The target is a bacterial SnoaL-like domain-containing protein.

Target sequence: MEAVNKQLLRHVYGEISKGNVQPLLDSLADDVEWTIIGSTALSGTSRGKQEVIDKLLKPIRARLADGPIVFQPERFIAEGEYVVMQAKGRATALSGKPYNNTYCIVCRIVDGKVKEMIDYVDTELITTALGA

Starting binder sequence: SEEEDEELERRLEAILDALEKGDEERAKELIREFIVAVRRFGITPFLFVLSIMLQTDDLEFNRKMVRRMLRRVRRRRRRRRRRR

In silico complex, binder last:
């Protein structure tokens, strides 16, 4: 369970880094809750797959230059249904500024589906690089 | 290559035409075909946005993204012509 859940998250973010978002979308439970911490324009909780697309993925994509966020995982910690990934990201904002955030992503995986995800990130960078 | 960029531009123009006409089903068909072409050419910058476009009926977002991709391909083709 824990090893399988770590591999799921590793696979999902590895594919995002190659520009393939489909494994992420396929991994989401229908009733997923995905939170970005803080009080930025991108912050908040999206509930359900369509809301994740509309309120999280589309707004972030619109603020980045072409190309994926490339994630470099540094550590996975798993206990029970939870997996935590610490990672660094590399991307370029639409303005041309670097968007190289630091991620501590807490993910709850149930029966092979992501039920909860919380992005603990540098919210000041979201504001300064993405204008959010 | 120039040949790949020509194909990319042609496909993006067809997608944009379908989106401008509001033909969502045709646009999605063309996007699926474009994903196959992008993977064959090993061009990763577009895959993320194309996958999102398949998951939404937001025509304004989809048109915006196609126009951005077109500008990038057209700029790259112009640079190639100057080097020749």

Every structure and outcome here is a model's prediction, untested by experiment.

Q: The binder's Arg11, in helix 1, makes no steady target contact. May I ask whether Arg11Asp is bad news for predicted binding?

A: No, neither good nor bad, and the starting design remains the running best. Asp11 makes no steady contact either, which probably explains why reversing the charge matters little.

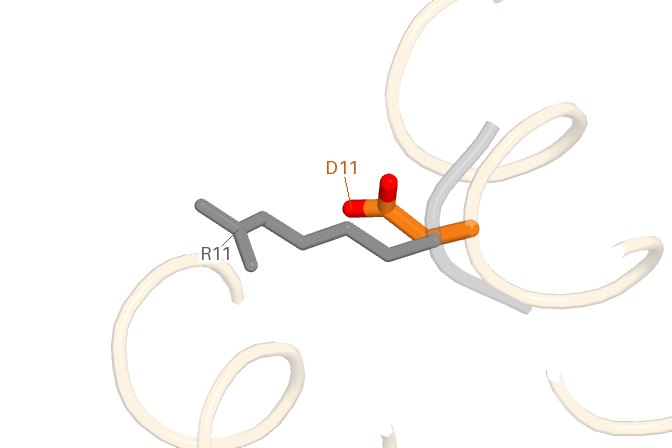
Arg11Asp, with no target residue close enough to draw; close-ups show old side chains gray, new ones orange and target residues blue. In every panel, a dashed line is a polar contact in that particular model; the text counts only contacts that most of the models share.

Q: Ser51, in binder helix 3, grazes target Val21. Does Ser51Pro improve predicted binding?

A: No, it stays about the same, and the swap is dropped. Pro51 packs against Val21, but binder Ile52 and Arg68 lose contacts, perhaps offsetting the gain.

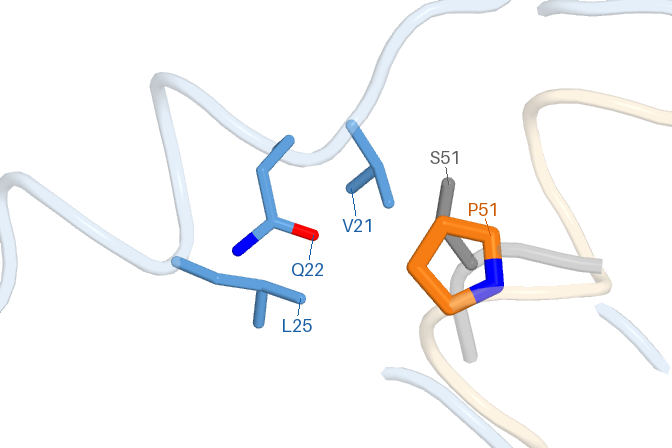
Ser51Pro beside target Val21, Gln22 and Leu25.

Q: Ser51Ile replaces that same lightly touching serine. Is its predicted effect beneficial, detrimental or neutral?

A: Beneficial, greatly so, and this variant becomes the running best. Ile51 rests on target Asn20, Val21 and Gln22, while binder Arg39 gains a hydrogen bond to Asn20. A branched hydrophobic side chain likely covers surface that serine leaves bare.

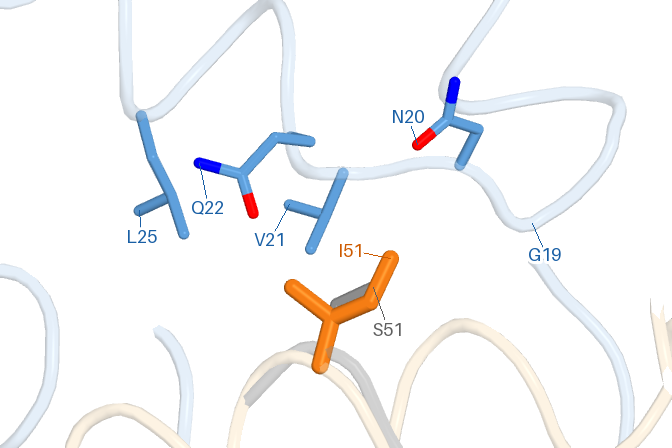
Ser51Ile beside target Asn20, Val21 and Gln22.

Q: Met65, in binder helix 4, lies against target Ala62. Should I expect Met65Gln to leave binding intact or change it?

A: Expect a change for the worse, so Met65 stays. Gln65 hardly reaches Ala62, and binder Arg68 loses its hydrogen bonds to the target backbone. A polar amide probably suits alanine's methyl group less well.

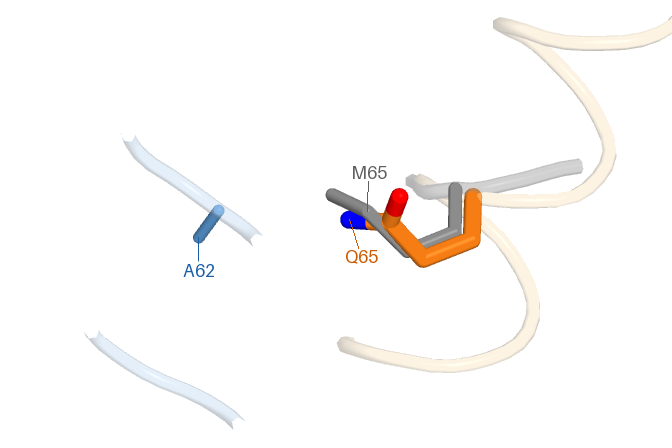
Met65Gln beside target Ala62.

Q: Leu47, in binder helix 3, covers target Gly19 and Asn20. True or false: the Leu47Asn variant is predicted to outperform the running best.

A: False, it falls far short. Asn47 only brushes Gly19, and the bond from binder Arg39 to Asn20 disappears. This target loop seems to need nonpolar cover.

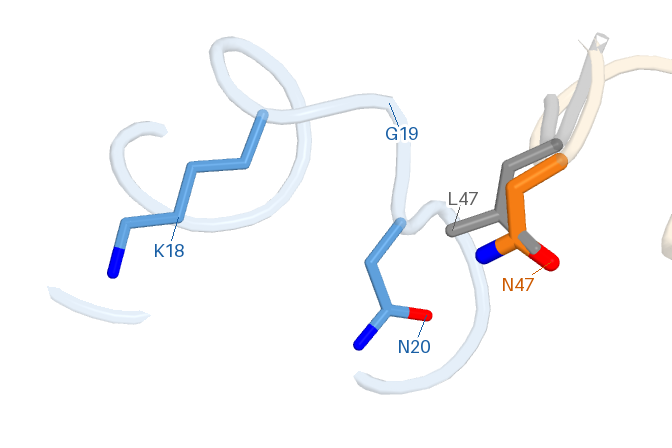
Leu47Asn beside target Lys18, Gly19 and Asn20.

Q: Ile52, in binder helix 3, contacts target Val21, Leu57 and Lys58. Is Ile52Leu good or bad for predicted binding?

A: Good, and it joins the running best. Leu52 keeps Leu57 and Lys58 and trades Val21 for target Arg61, though binder Arg39 loses its hydrogen bond. Leucine branches farther from the backbone, which may fit better against the nonpolar stems of lysine and arginine.

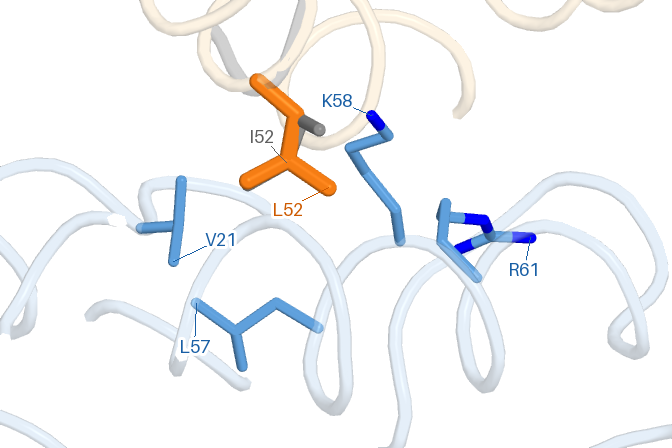
Ile52Leu among target Val21, Leu57, Lys58 and Arg61.

Q: Phe48, in binder helix 3, forms a backbone-to-backbone hydrogen bond with target Gly19 and packs against Gly19, Val21 and Arg61. Is Phe48Leu bad news for predicted binding?

A: Yes, it is, so Phe48 stays. Leu48 keeps those contacts and adds target Pro68, while binder Leu52 slips off target Lys58. The contacts alone give no clear explanation.

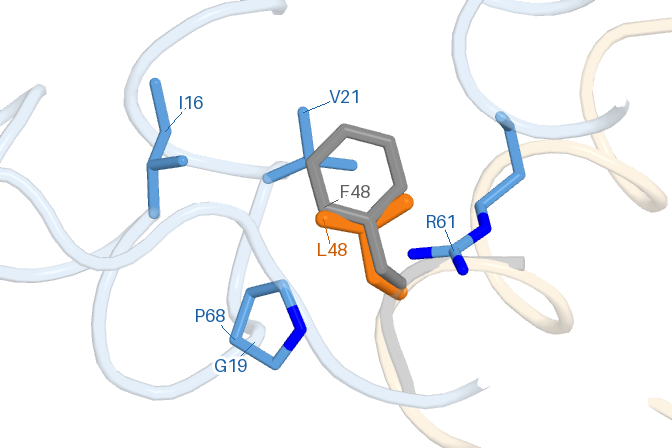
Phe48Leu among target Gly19, Val21, Arg61 and Pro68.

Q: Arg68, in binder helix 4, hydrogen-bonds to the backbone of target Ala62 and Leu64 and leans on Leu94. Does Arg68Met improve predicted binding?

A: No, it weakens it, and the swap is dropped. Met68 merely skims target Arg61 and Ala65. Its side chain cannot donate hydrogen bonds, and a new one from binder Arg72 to target Asp66's backbone apparently fails to compensate.

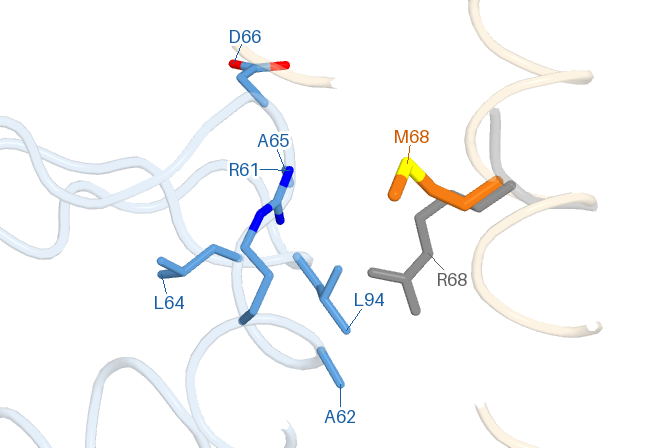
Arg68Met near target Arg61, Ala62, Leu64, Ala65 and Leu94.

Q: Binder Pro45 touches target Asp66, Gln55 touches target Leu25 and Ile53 and hydrogen-bonds to Gln50, and Phe61 touches target Lys58. Are Pro45His, Gln55Thr and Phe61Asp together predicted to be beneficial, detrimental or neutral?

A: Strongly detrimental, and none is kept. The variant has no reliable modelled placement on the target. Lost packing may be responsible, but no single swap can be blamed.

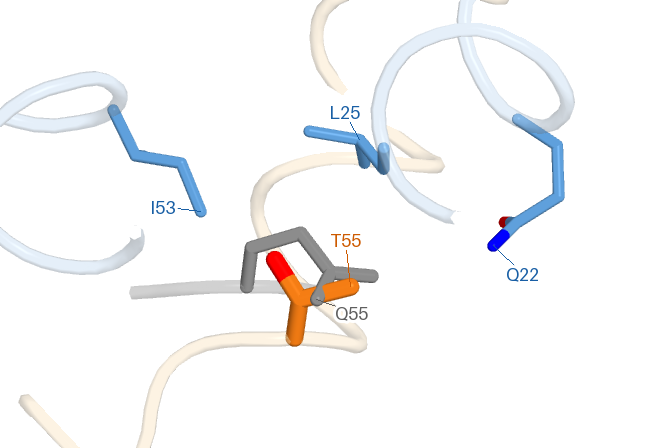
Gln55Thr beside target Gln22, Leu25 and Ile53.

Q: Phe61, in binder helix 4, rests on target Lys58. Should I expect Phe61Ile alone to leave binding intact or change it?

A: Expect a large change for the worse, so Phe61 stays. The binder can no longer be placed with confidence. The flat ring may support lysine's stem, or the binder's own fold, in a way isoleucine cannot.

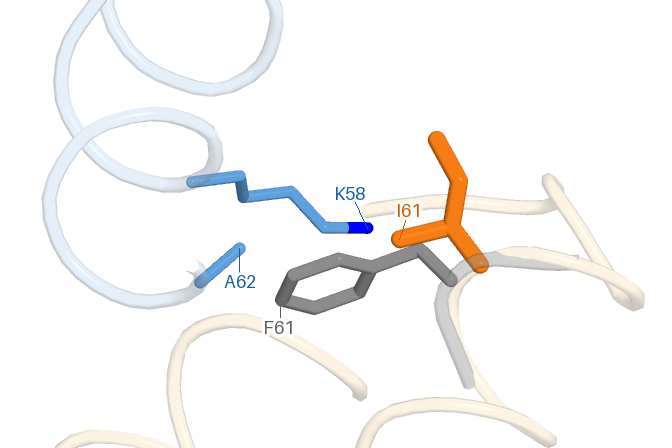
Phe61Ile beside target Lys58 and Ala62.

Q: Binder Leu52 sits against target Leu57, Lys58 and Arg61. True or false: the Leu52Phe variant is predicted to beat the running best.

A: False, it does far worse, with no dependable modelled pose. The ring is probably too bulky for a site that accepts isoleucine and leucine.

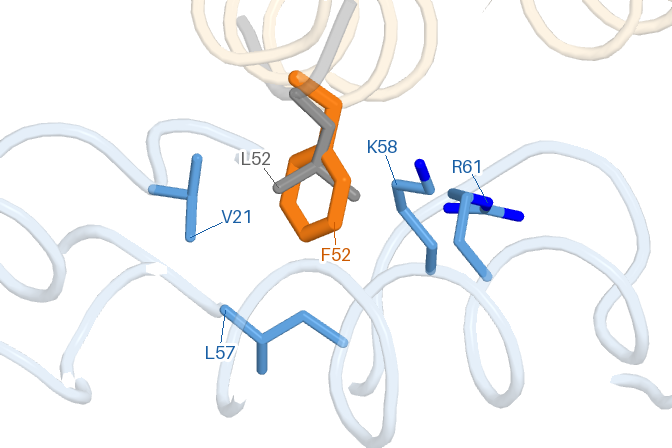
Leu52Phe among target Val21, Leu57, Lys58 and Arg61.

Q: Binder Ile51 contacts target Val21 and Gln22. Binder Asp58, in a loop, and Phe61 both touch target Lys58, the aspartate through a salt bridge. Are Ile51Leu, Asp58Lys and Phe61Tyr together good or bad for predicted binding?

A: Very bad, and all are dropped. Leu51 contacts target Asn20 and Val21, Tyr61 contacts target Lys58 and Ala62, and the binder's new lysine lies against target Asp54. Replacing the salt bridge with a like charge is a plausible cause, but this variant does not isolate it.

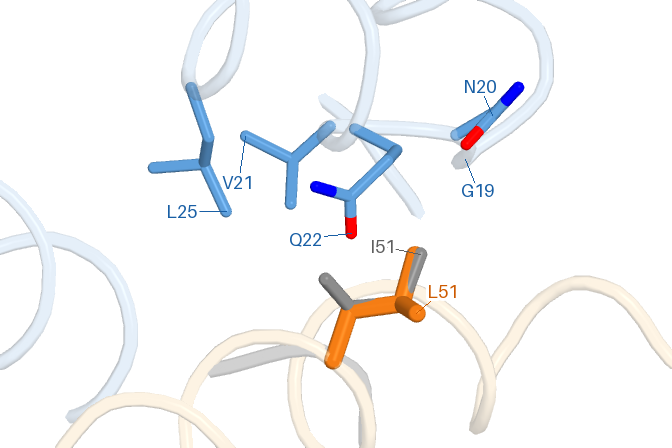
Ile51Leu beside target Asn20, Val21 and Gln22.

Q: Thr44, in binder helix 3, lightly touches target Lys18 and Gly19. May I ask whether Thr44Glu is bad news for predicted binding?

A: No, neither good nor bad, so Thr44 stays. Glu44 packs against Lys18 without forming a salt bridge, suggesting that a nearby opposite charge is not enough.

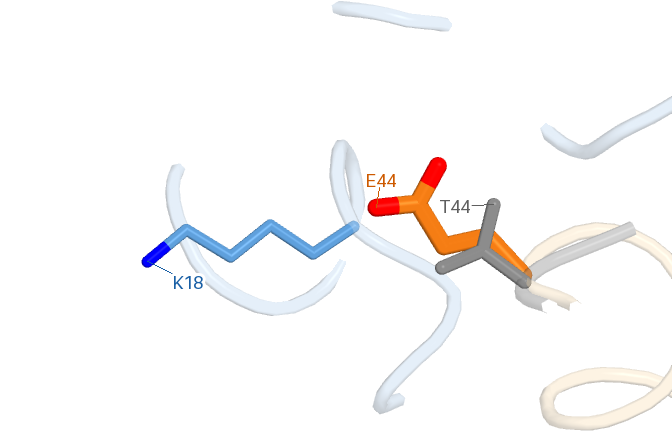
Thr44Glu beside target Lys18.

Q: Binder Ile51 lies on target Val21 and Gln22. Does Ile51Phe improve predicted binding?

A: No, it is far weaker, so Ile51 stays. Phe51 contacts Asn20 and Val21, but binder Leu47 comes off target Asn20 and binder Asp58 stops packing against target Lys58. The larger ring may push the surfaces out of register.

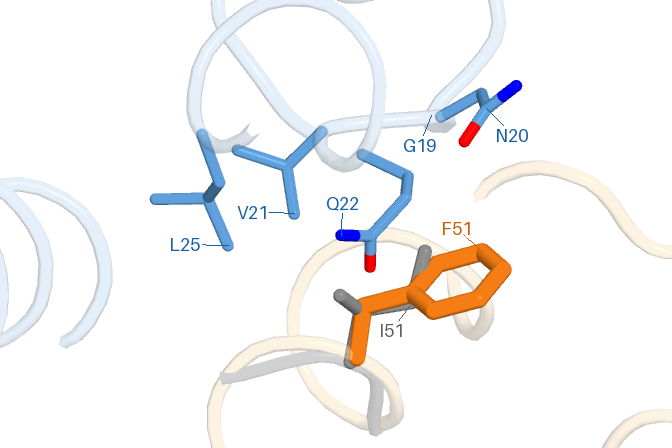
Ile51Phe beside target Asn20, Val21 and Gln22.

Q: Binder Arg68 bonds to the backbone of target Ala62 and Leu64 and touches Leu94. Is Arg68Asn predicted to be beneficial, detrimental or neutral?

A: Detrimental, so Arg68 stays. Asn68 makes no lasting target contact. Asparagine can donate hydrogen bonds but is probably too short; together with the methionine variant, this suggests that both reach and donor groups matter.

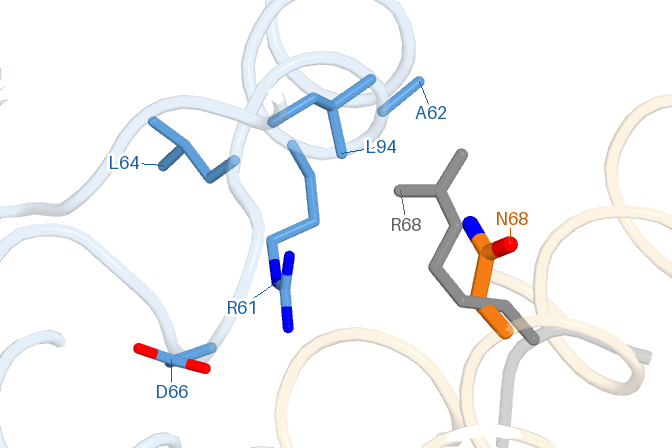
Arg68Asn near target Ala62, Leu64 and Leu94.

Q: Val49, in binder helix 3, presses against target Arg61. Should I expect Val49Ala to leave binding intact or change it?

A: Expect a change for the better, and the swap enters the running best. Ala49 scarcely touches Arg61, but binder Pro45's backbone now hydrogen-bonds to that arginine, and binder Met65 shifts onto it from target Ala62. The smaller side chain may give Arg61 room to settle.

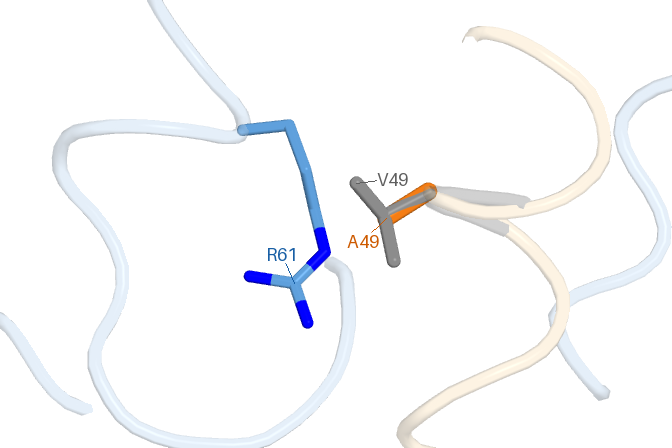
Val49Ala beside target Arg61.

Q: Binder Pro45's backbone bonds to target Arg61. Phe48 bonds to target Gly19 and packs against it, Val21, Arg61 and Pro68, while Thr56, in a binder loop, touches and hydrogen-bonds to target Lys58. True or false: combining Pro45Gln, Phe48Met and Thr56Asp is predicted to outperform the running best.

A: True, and all three are carried forward. Gln45 and Met48 preserve their predecessors' contacts. Asp56 forms a salt bridge with target Lys58 and a hydrogen bond with target Gln50, though it sits near the like-charged target Asp54. The salt bridge may help, but credit cannot be divided among the swaps.

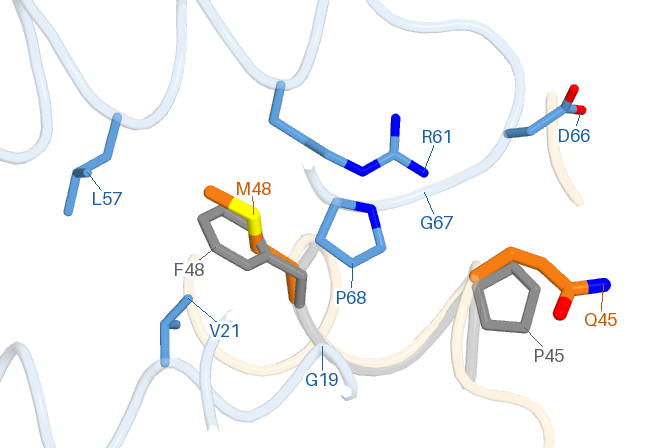
Phe48Met and Pro45Gln near target Gly19, Val21, Arg61 and Pro68.

Q: Binder Leu52 now contacts target Leu57 and Lys58. Is Leu52Gln good or bad for predicted binding?

A: Very bad, so Leu52 stays. No trustworthy pose emerges. Glutamine is similar in size, so burying its polar amide against a nonpolar surface is the likely problem.

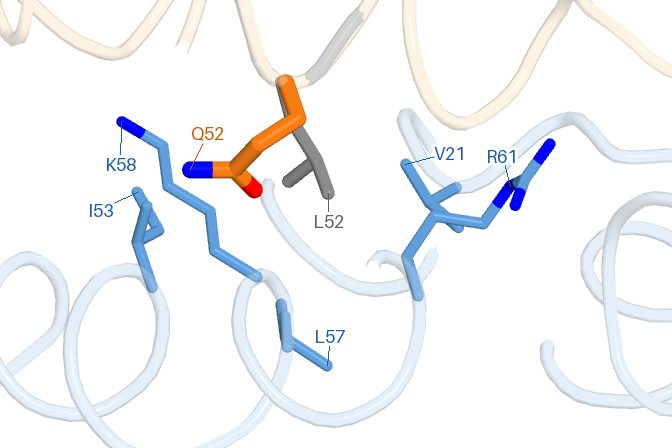
Leu52Gln, laid onto the earlier design's pose, near target Val21, Leu57, Lys58 and Arg61.

The best design overall carries Pro45Gln, Phe48Met, Val49Ala, Ser51Ile, Ile52Leu and Thr56Asp. It is predicted to bind far better than the starting design, with a confidently modelled interface.

Final binder sequence: SEEEDEELERRLEAILDALEKGDEERAKELIREFIVAVRRFGITQFLMALILMLQDDDLEFNRKMVRRMLRRVRRRRRRRRRRR

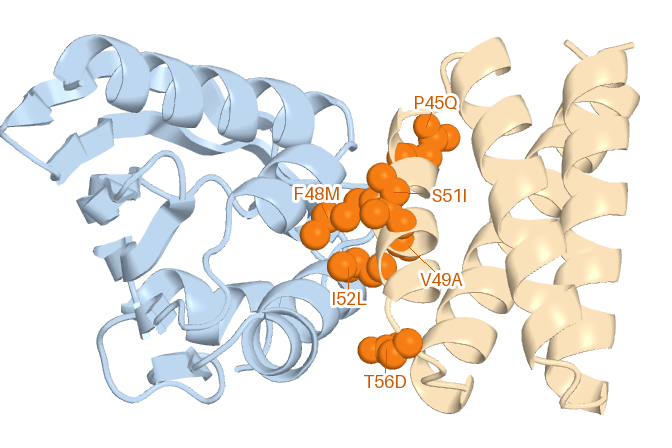
The final complex, with the target pale blue, the binder pale orange and side chains that differ from the start as orange spheres.

For this target, the predictions favor closely fitted hydrophobic side chains along binder helix 3: Leu47 over target Gly19 and Asn20, Ile51 on target Asn20 and Val21, and Leu52 against target Leu57 and Lys58. Binder position 48 does well with phenylalanine or, alongside other swaps, methionine, while a small Ala49 suits target Arg61.

In binder helix 4, they favor aromatic Phe61 on target Lys58, nonpolar Met65, and Arg68 reaching the backbone of target Ala62 and Leu64. Binder Asp56 and Asp58 complement target Lys58, although neither is tested alone.

The predictions argue against polar amides at binder positions 47, 52 and 65, phenylalanine at 51 or 52, leucine at 48, isoleucine at 61, and side chains at 68 that lack arginine's reach or hydrogen bonding.